# Design review: a minibinder for a DUF3870 domain-containing protein

The target is a DUF3870 domain-containing protein from Eubacteriales.

Target sequence: MNEYELERGPGGAETRTYFVIGESRTNADNAITTIYGSFYMAFEVSELTEQVVAFGCTHTIELTEQFLRKLFLGQHFPSIDTWLEEVLERRYGGSSRRAVLVSYRDALKRYRAMRRGGCPQKI

Starting binder: DALEELFRRIRERNRAAAAEVKDKKGETWAITAFIDADGRPMVEVRNARDPSRRVKSATMTYEDYRLTARFDENGNLLSAEAERLPQ

Structure prediction before any mutation:
Amino acid sequence: MNEYELERGPGGAETRTYFVIGESRTNADNAITTIYGSFYMAFEVSELTEQVVAFGCTHTIELTEQFLRKLFLGQHFPSIDTWLEEVLERRYGGSSRRAVLVSYRDALKRYRAMRRGGCPQKI
Amino acid sequence: DALEELFRRIRERNRAAAAEVKDKKGETWAITAFIDADGRPMVEVRNARDPSRRVKSATMTYEDYRLTARFDENGNLLSAEAERLPQ
């Protein structure tokens, strides 16, 4: 006996997201010399689907942010570590490639902590 | 065949596809088909209000395919099948 079956209905009610920021910093002690010395990426992640619905990052060239946004939008946020590393190696020709990967992993760590909320989940 | 082709399309585009659906009581659920961290096809379903809620089956449409997935009582994917819709 099926307890529930789901059918596609009219309209969508996607409203809640998590907002997380990841950063890449190699030396926090340089903060007194520059407040722009760190690379940051910000993600809005759907609570229901875990897809990235919005993206932004610190940058000096707008094209860099546009490229990364295209890469991240729509992705299942927690599942793309390996794919991201590979695609960055093949298609991202900037010196900030490692910073992107580190910032994503930092954001993912924070995202997972937010979703746990101090409550263990049943398997 | 149809299931393999559906996930090939998902992998090539955004590696994830989702739909929101309503059950008979009017509650909203999200069905997400994606490629997991190990590179495997996956389907998850979540209740919009309560992530601990479970369903035994869910159906979504993606392009010209209908995907049906079945879950155990713990929410783990048991099976999935797809059929190509007439267009």

All structures and effects on binding here are computed predictions, presumably reasonable but never measured.

## The strands facing target His76, and outlying positions

The first variant combines A16Q and K22H. Binder Ala16 rests against target Gln51 and His76, while Lys22 has no steady partner. Introduce both and the prediction is a steep decline in binding, with no reliable placement on the target. Glutamine may crowd a site suited to alanine, though the two effects cannot be separated.

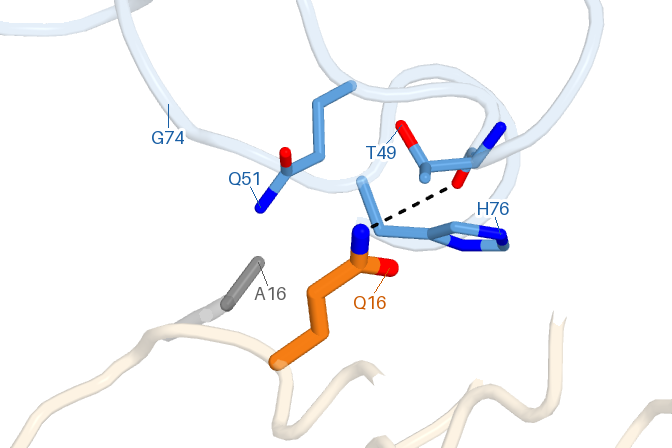
A16Q beside target Thr49, Gln51, Gly74 and His76, with the old side chain gray, the new one orange and target residues blue. Dashes in these pictures mark polar contacts in a single prediction; the text follows the consensus of the predictions, so the two can differ.

F34Y adds a hydroxyl to a binder ring lying against target His76. Assuming the binder acquires it, the complex is expected to be about as stable as before. Tyrosine keeps His76 and reaches target Ser79 in a shifted pose, so either ring seems acceptable. The starting design remains the incumbent.

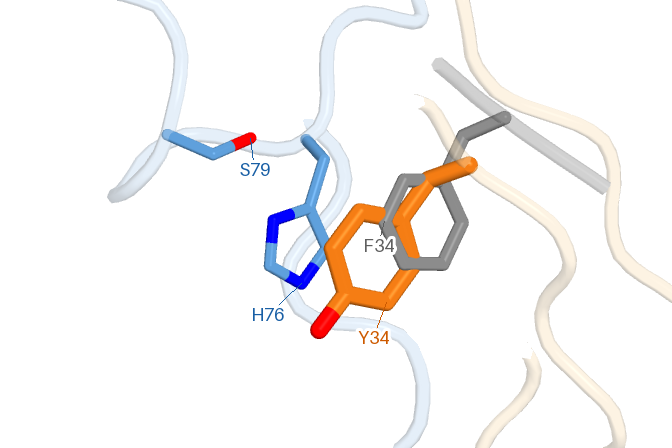
F34Y with target His76 and Ser79.

V55I and A58G alter binder residues with no lasting target contact. Evaluated for predicted binding, the pair is unfavorable. The binder moves, but neither new residue engages the target, so contacts offer no explanation. Glycine may loosen the strand it sits in.

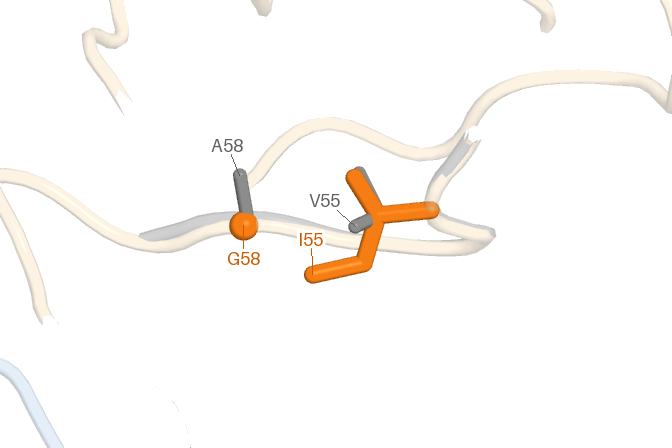
V55I and A58G, with the old binder overlaid on the new pose.

K25L and A58M replace a loop lysine and the same strand alanine, neither in steady contact with the target. They are expected to weaken the complex. Both sites stay unengaged, but the binder shifts: its Asn14 takes over from Arg15 against target Trp83, and new hydrogen bonds to target Gln75 and Gln51 apparently do not compensate.

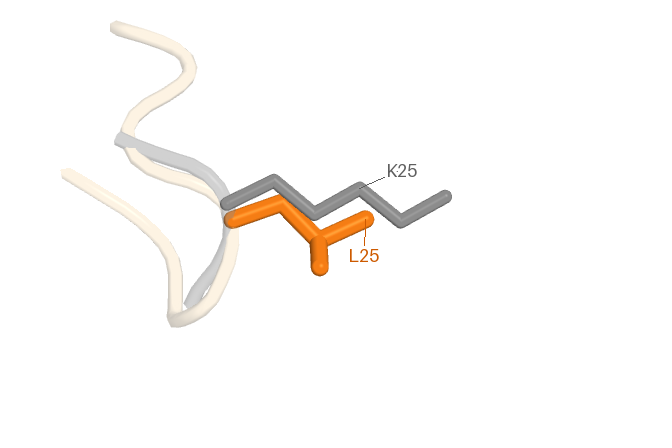
K25L, with the old binder overlaid on the new pose.

## Around target Pro78 to Trp83, and the adjoining strands

A37N changes a binder loop alanine that only grazes target Ser79 and Thr82. Make this replacement and modelled binding improves, giving a new incumbent. Asn37 hydrogen-bonds to the backbone of target Pro78 and Asp81 and leans on Ser79, while its own backbone bonds to Thr82. Binder Arg15 also gains a bond to the Ser79 backbone. A target helix begins here, and a short polar side chain probably satisfies exposed backbone groups as a methyl cannot.

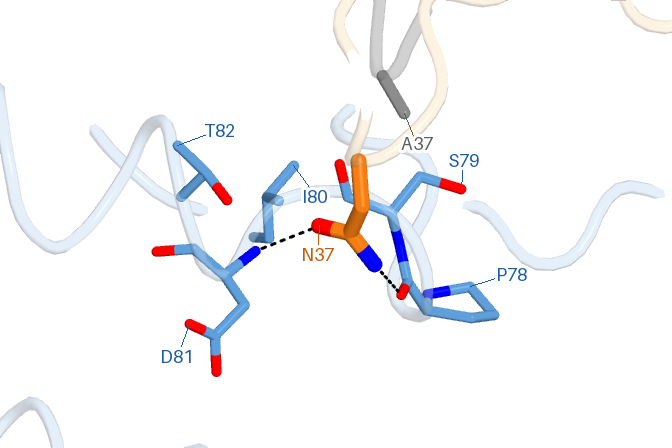
A37N with target Pro78 through Thr82.

N37D puts a charge on that hydrogen-bonding residue, and E20Q neutralizes a binder glutamate loosely touching target Leu48 and the N-terminal region. With both, the complex is predicted to be about as stable as the incumbent's, and neither is kept. Asp37 bonds to target Asp81 and Thr82, while binder Arg15 loses its Ser79 bond. Aspartate commonly caps the start of a helix, which may let it stand in for asparagine.

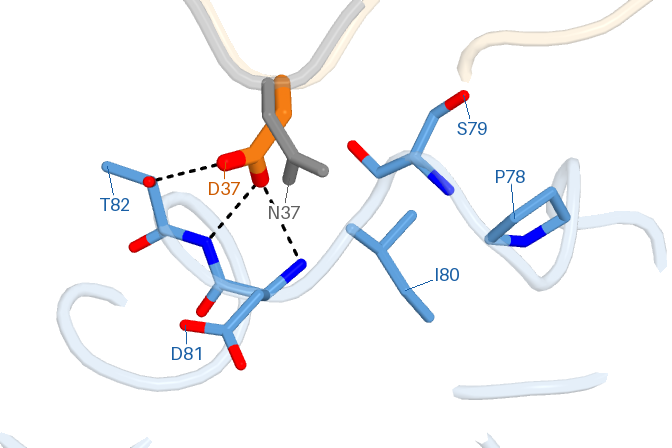
N37D with target Pro78 through Thr82.

N14T alters a binder helix residue that brushes target Leu73, Gly74 and Gln75. The computed call is neutral, so Asn14 stays. The threonine's backbone bonds to Gln75, but binder Arg15 again gives up its bond to target Ser79, plausibly an even trade.

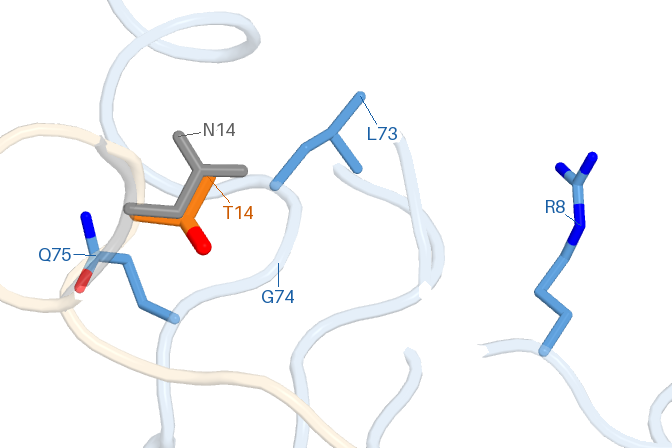
N14T with target Arg8, Leu73, Gly74 and Gln75.

V21S and T61K replace binder strand residues in light contact with target Tyr4 and Glu5, respectively. Together they are expected to weaken the complex greatly. Ser21 has no partner, and although the Lys61 backbone bonds to Tyr4, binder Arg15 leaves target Ser79 and Trp83. Losing two beta-branched residues, which favor strands, may unsettle the sheet.

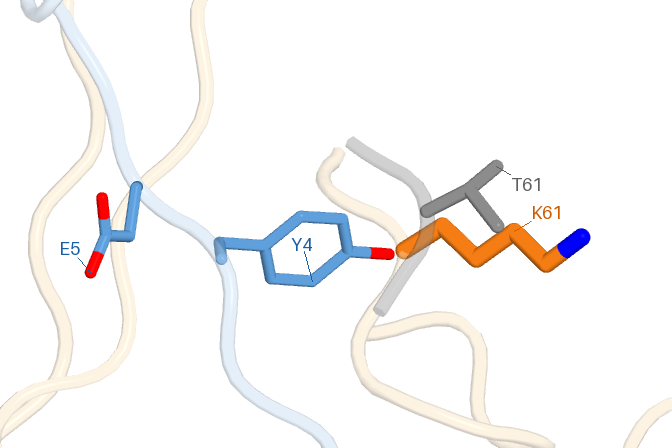
T61K with target Tyr4 and Glu5.

## The surface from target Leu48 to Trp83

A30Q and F34Q lie on the binder's second strand, where Ala30 meets target Leu48 and Phe34 covers target His76 and Ser79. Introduce the two glutamines and predicted binding falls sharply. No dependable bound arrangement emerges. Polar amides probably substitute poorly for nonpolar packing, though either replacement could be responsible.

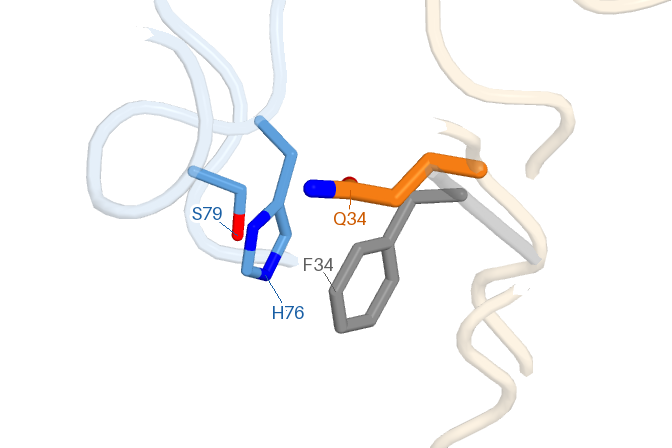
F34Q overlaid on the earlier pose, with target His76 and Ser79.

The next variant pairs R15F with T32Y. Binder Arg15 bonds to the target Ser79 backbone and lies against Trp83, while Thr32 skims target Thr49 and His76. If the binder takes both, the modelled complex is far less stable, and its geometry is uncertain. Phenylalanine cannot supply arginine's hydrogen bond, and tyrosine may be too large for its site.

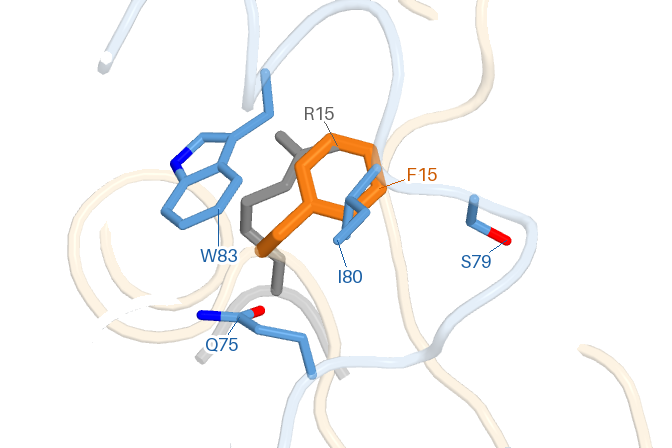
R15F with target Gln75, Ser79, Ile80 and Trp83.

A48E replaces a binder loop alanine just within reach of target Leu48. The predicted verdict is strongly unfavorable, with no convincing pose. Glutamate may be too bulky and charged to sit beside the leucine, and nearby target Glu14 could repel it.

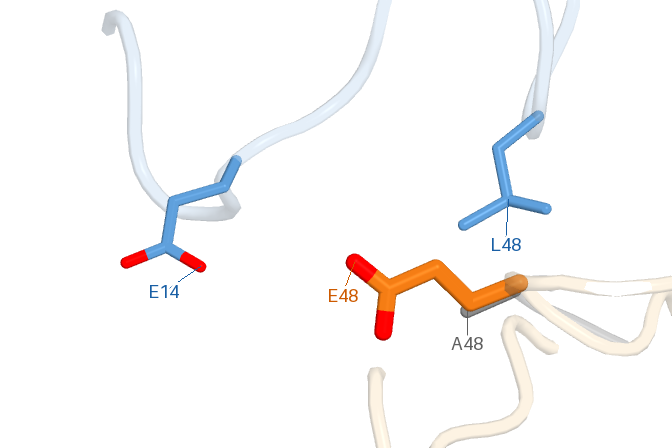
A48E overlaid on the earlier pose, with target Glu14 and Leu48.

R15W changes only the binder arginine that contacts target Ser79 and Trp83. It is expected to weaken the complex severely, and the binder cannot be placed reliably. As with the phenylalanine variant, a rigid ring seems a poor substitute for a flexible, charged chain.

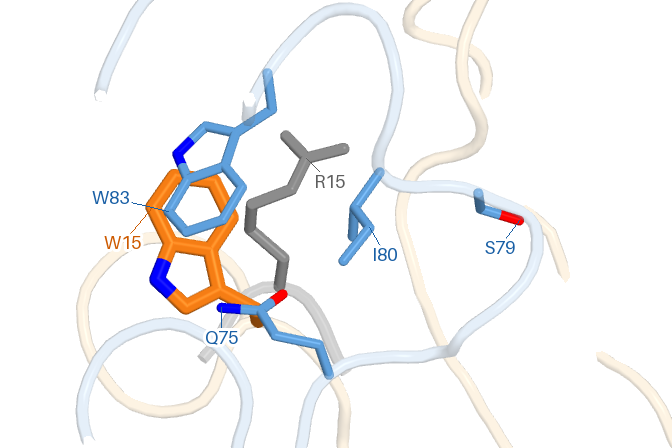
R15W overlaid on the earlier pose, with target Gln75, Ser79, Ile80 and Trp83.

## The binder's sheet and loops, and the target's terminal segments

K24H and N47F change a binder loop lysine with no steady partner and a strand asparagine that grazes target Leu48. Introduce them and the result is better predicted binding, so both join A37N in the incumbent. His24 stays unengaged, and Phe47 only brushes target Leu48 and Arg116. The pose shifts, however, bringing binder Phe7, Glu20 and Val21 against target Ile123, Thr49 and Arg8, respectively, while binder Arg15 and Arg46 lose some contacts. The gain may come from this repositioning, and neither replacement can be credited alone.

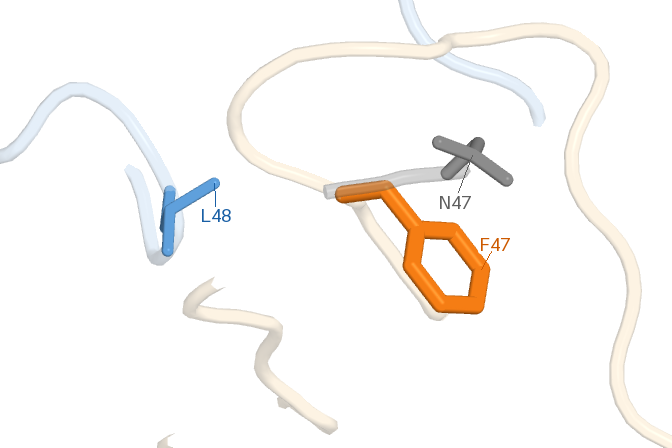
N47F with target Leu48.

F47W enlarges that lightly engaged ring, and A80R replaces a binder alanine nestled against target Ile123. Assuming both are made, the complex is predicted to be much less stable. Trp47 only skims target Tyr4 and Leu48, Arg80 finds no partner, and binder Phe7 and Phe34 lose target Ile123 and Pro120. Arginine may spoil a nonpolar seat for the target's C-terminal tail, although tryptophan could contribute.

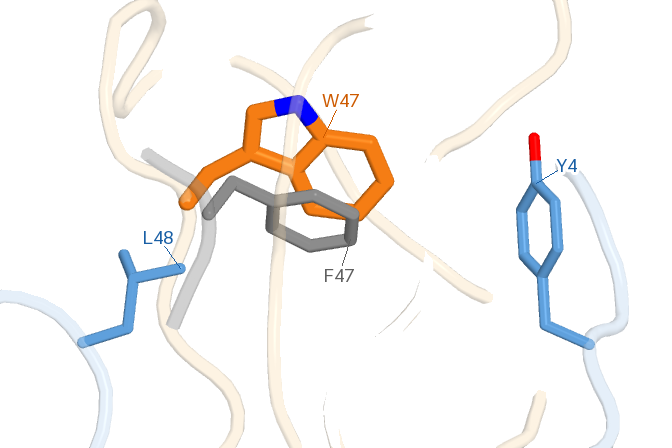
F47W with target Tyr4 and Leu48.

N37F comes with G75H. Binder Asn37 now bonds to the backbone of target Pro78, Ile80, Asp81 and Thr82, while Gly75 lightly touches target Gln121. The computed assessment is strongly unfavorable. Phe37 and His75 make only backbone hydrogen bonds, to target Ser79 and Gln121, and packing is lost at target Arg8, Leu48 and Thr49. Removing asparagine's bonding network is the likeliest cause, though it is not isolated here.

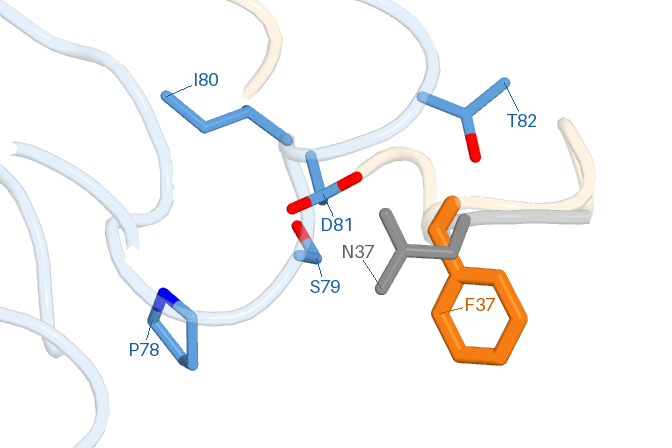
N37F with target Pro78 through Thr82.

W29Y shrinks a binder strand residue that rests on target Leu6. It is expected to weaken the complex. Tyrosine makes no steady contact, and the shifted binder loses Phe7 against target Ile123 and Arg15 against target Trp83. The larger ring appears necessary to reach the leucine.

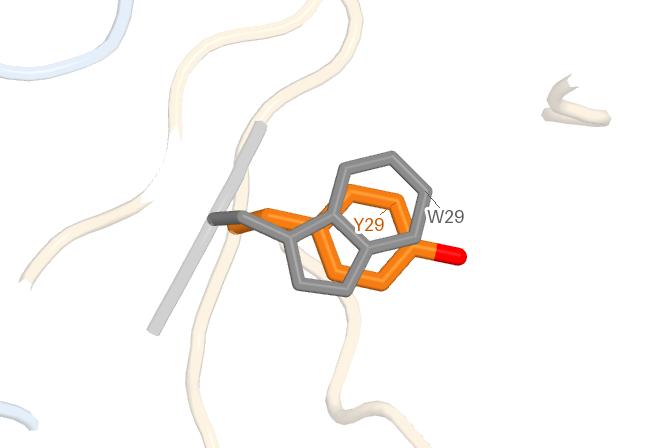
W29Y, with the old binder overlaid on the new pose.

A58W enlarges a binder alanine that now just reaches target Leu6. Put it in and modelled binding declines. Binder Trp58 and Ala19 both settle against Leu6, but Val21 and Val55 lose target Arg8 and Tyr4. The added bulk may displace the target's N-terminal segment.

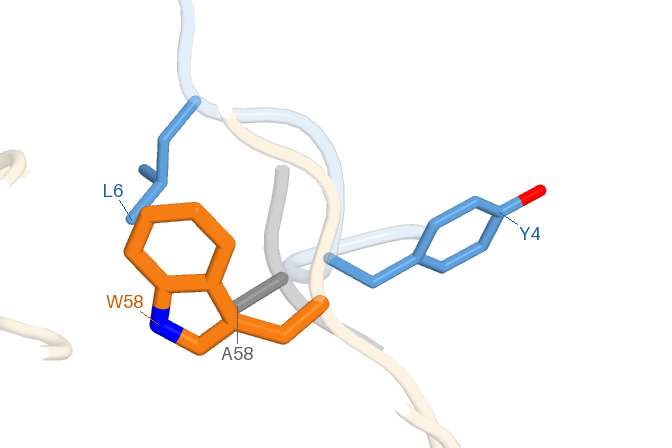
A58W with target Tyr4 and Leu6.

I35K puts a charge on a binder strand position in marginal contact with target Ser79. With it, the complex is predicted to be less stable. Lysine touches Ser79 just as lightly, but despite some new contacts, binder Phe7, Arg15 and Val21 lose target Ile123, Trp83 and Arg8. Local contacts do not explain this, and isoleucine may instead support the binder's fold.

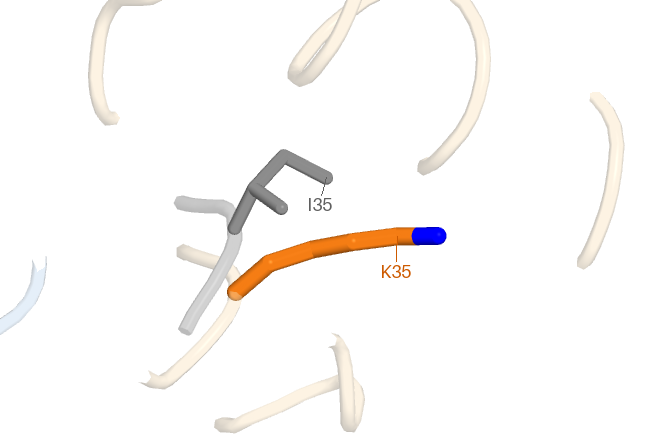
The I35K replacement in close-up.

## The whole interface

The best design carries K24H, A37N and N47F. It is predicted to bind far better than the start, with a confidently modelled interface.

Final binder: DALEELFRRIRERNRAAAAEVKDHKGETWAITAFIDNDGRPMVEVRFARDPSRRVKSATMTYEDYRLTARFDENGNLLSAEAERLPQ

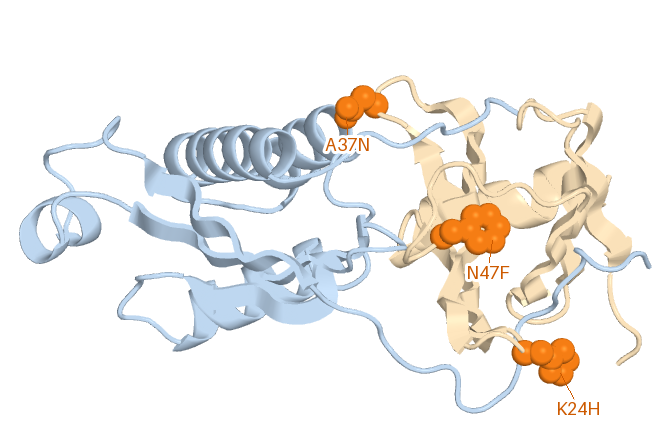
The final complex, with the target pale blue, the binder pale orange and side chains that differ from the start as orange spheres.

The predictions favor a short hydrogen-bonding side chain at binder position 37, facing the start of the target's helix. Asparagine has the clearest support, and aspartate appears tolerated. Nearby, they favor Arg15 against target Trp83 and phenylalanine or tyrosine at position 34 against target His76. Alanine suits binder position 48 beside target Leu48, and probably positions 16, 30 and 80, although those are changed only in pairs.

Both ends of the target also carry the modelled interface. Binder Trp29 and the Thr59 backbone hold target Leu6. Binder Pro41 and Val43 pair backbones with target Ile123 and Gln121, while binder Phe7, Leu77 and Ala80 give Ile123 nonpolar surroundings.

The predictions argue against aromatic rings at binder positions 15 and probably 37, glutamate at 48, lysine at 35, a smaller ring at 29 and bulk at 58. They favor keeping the whole contact surface in place over adding a local contact that costs others.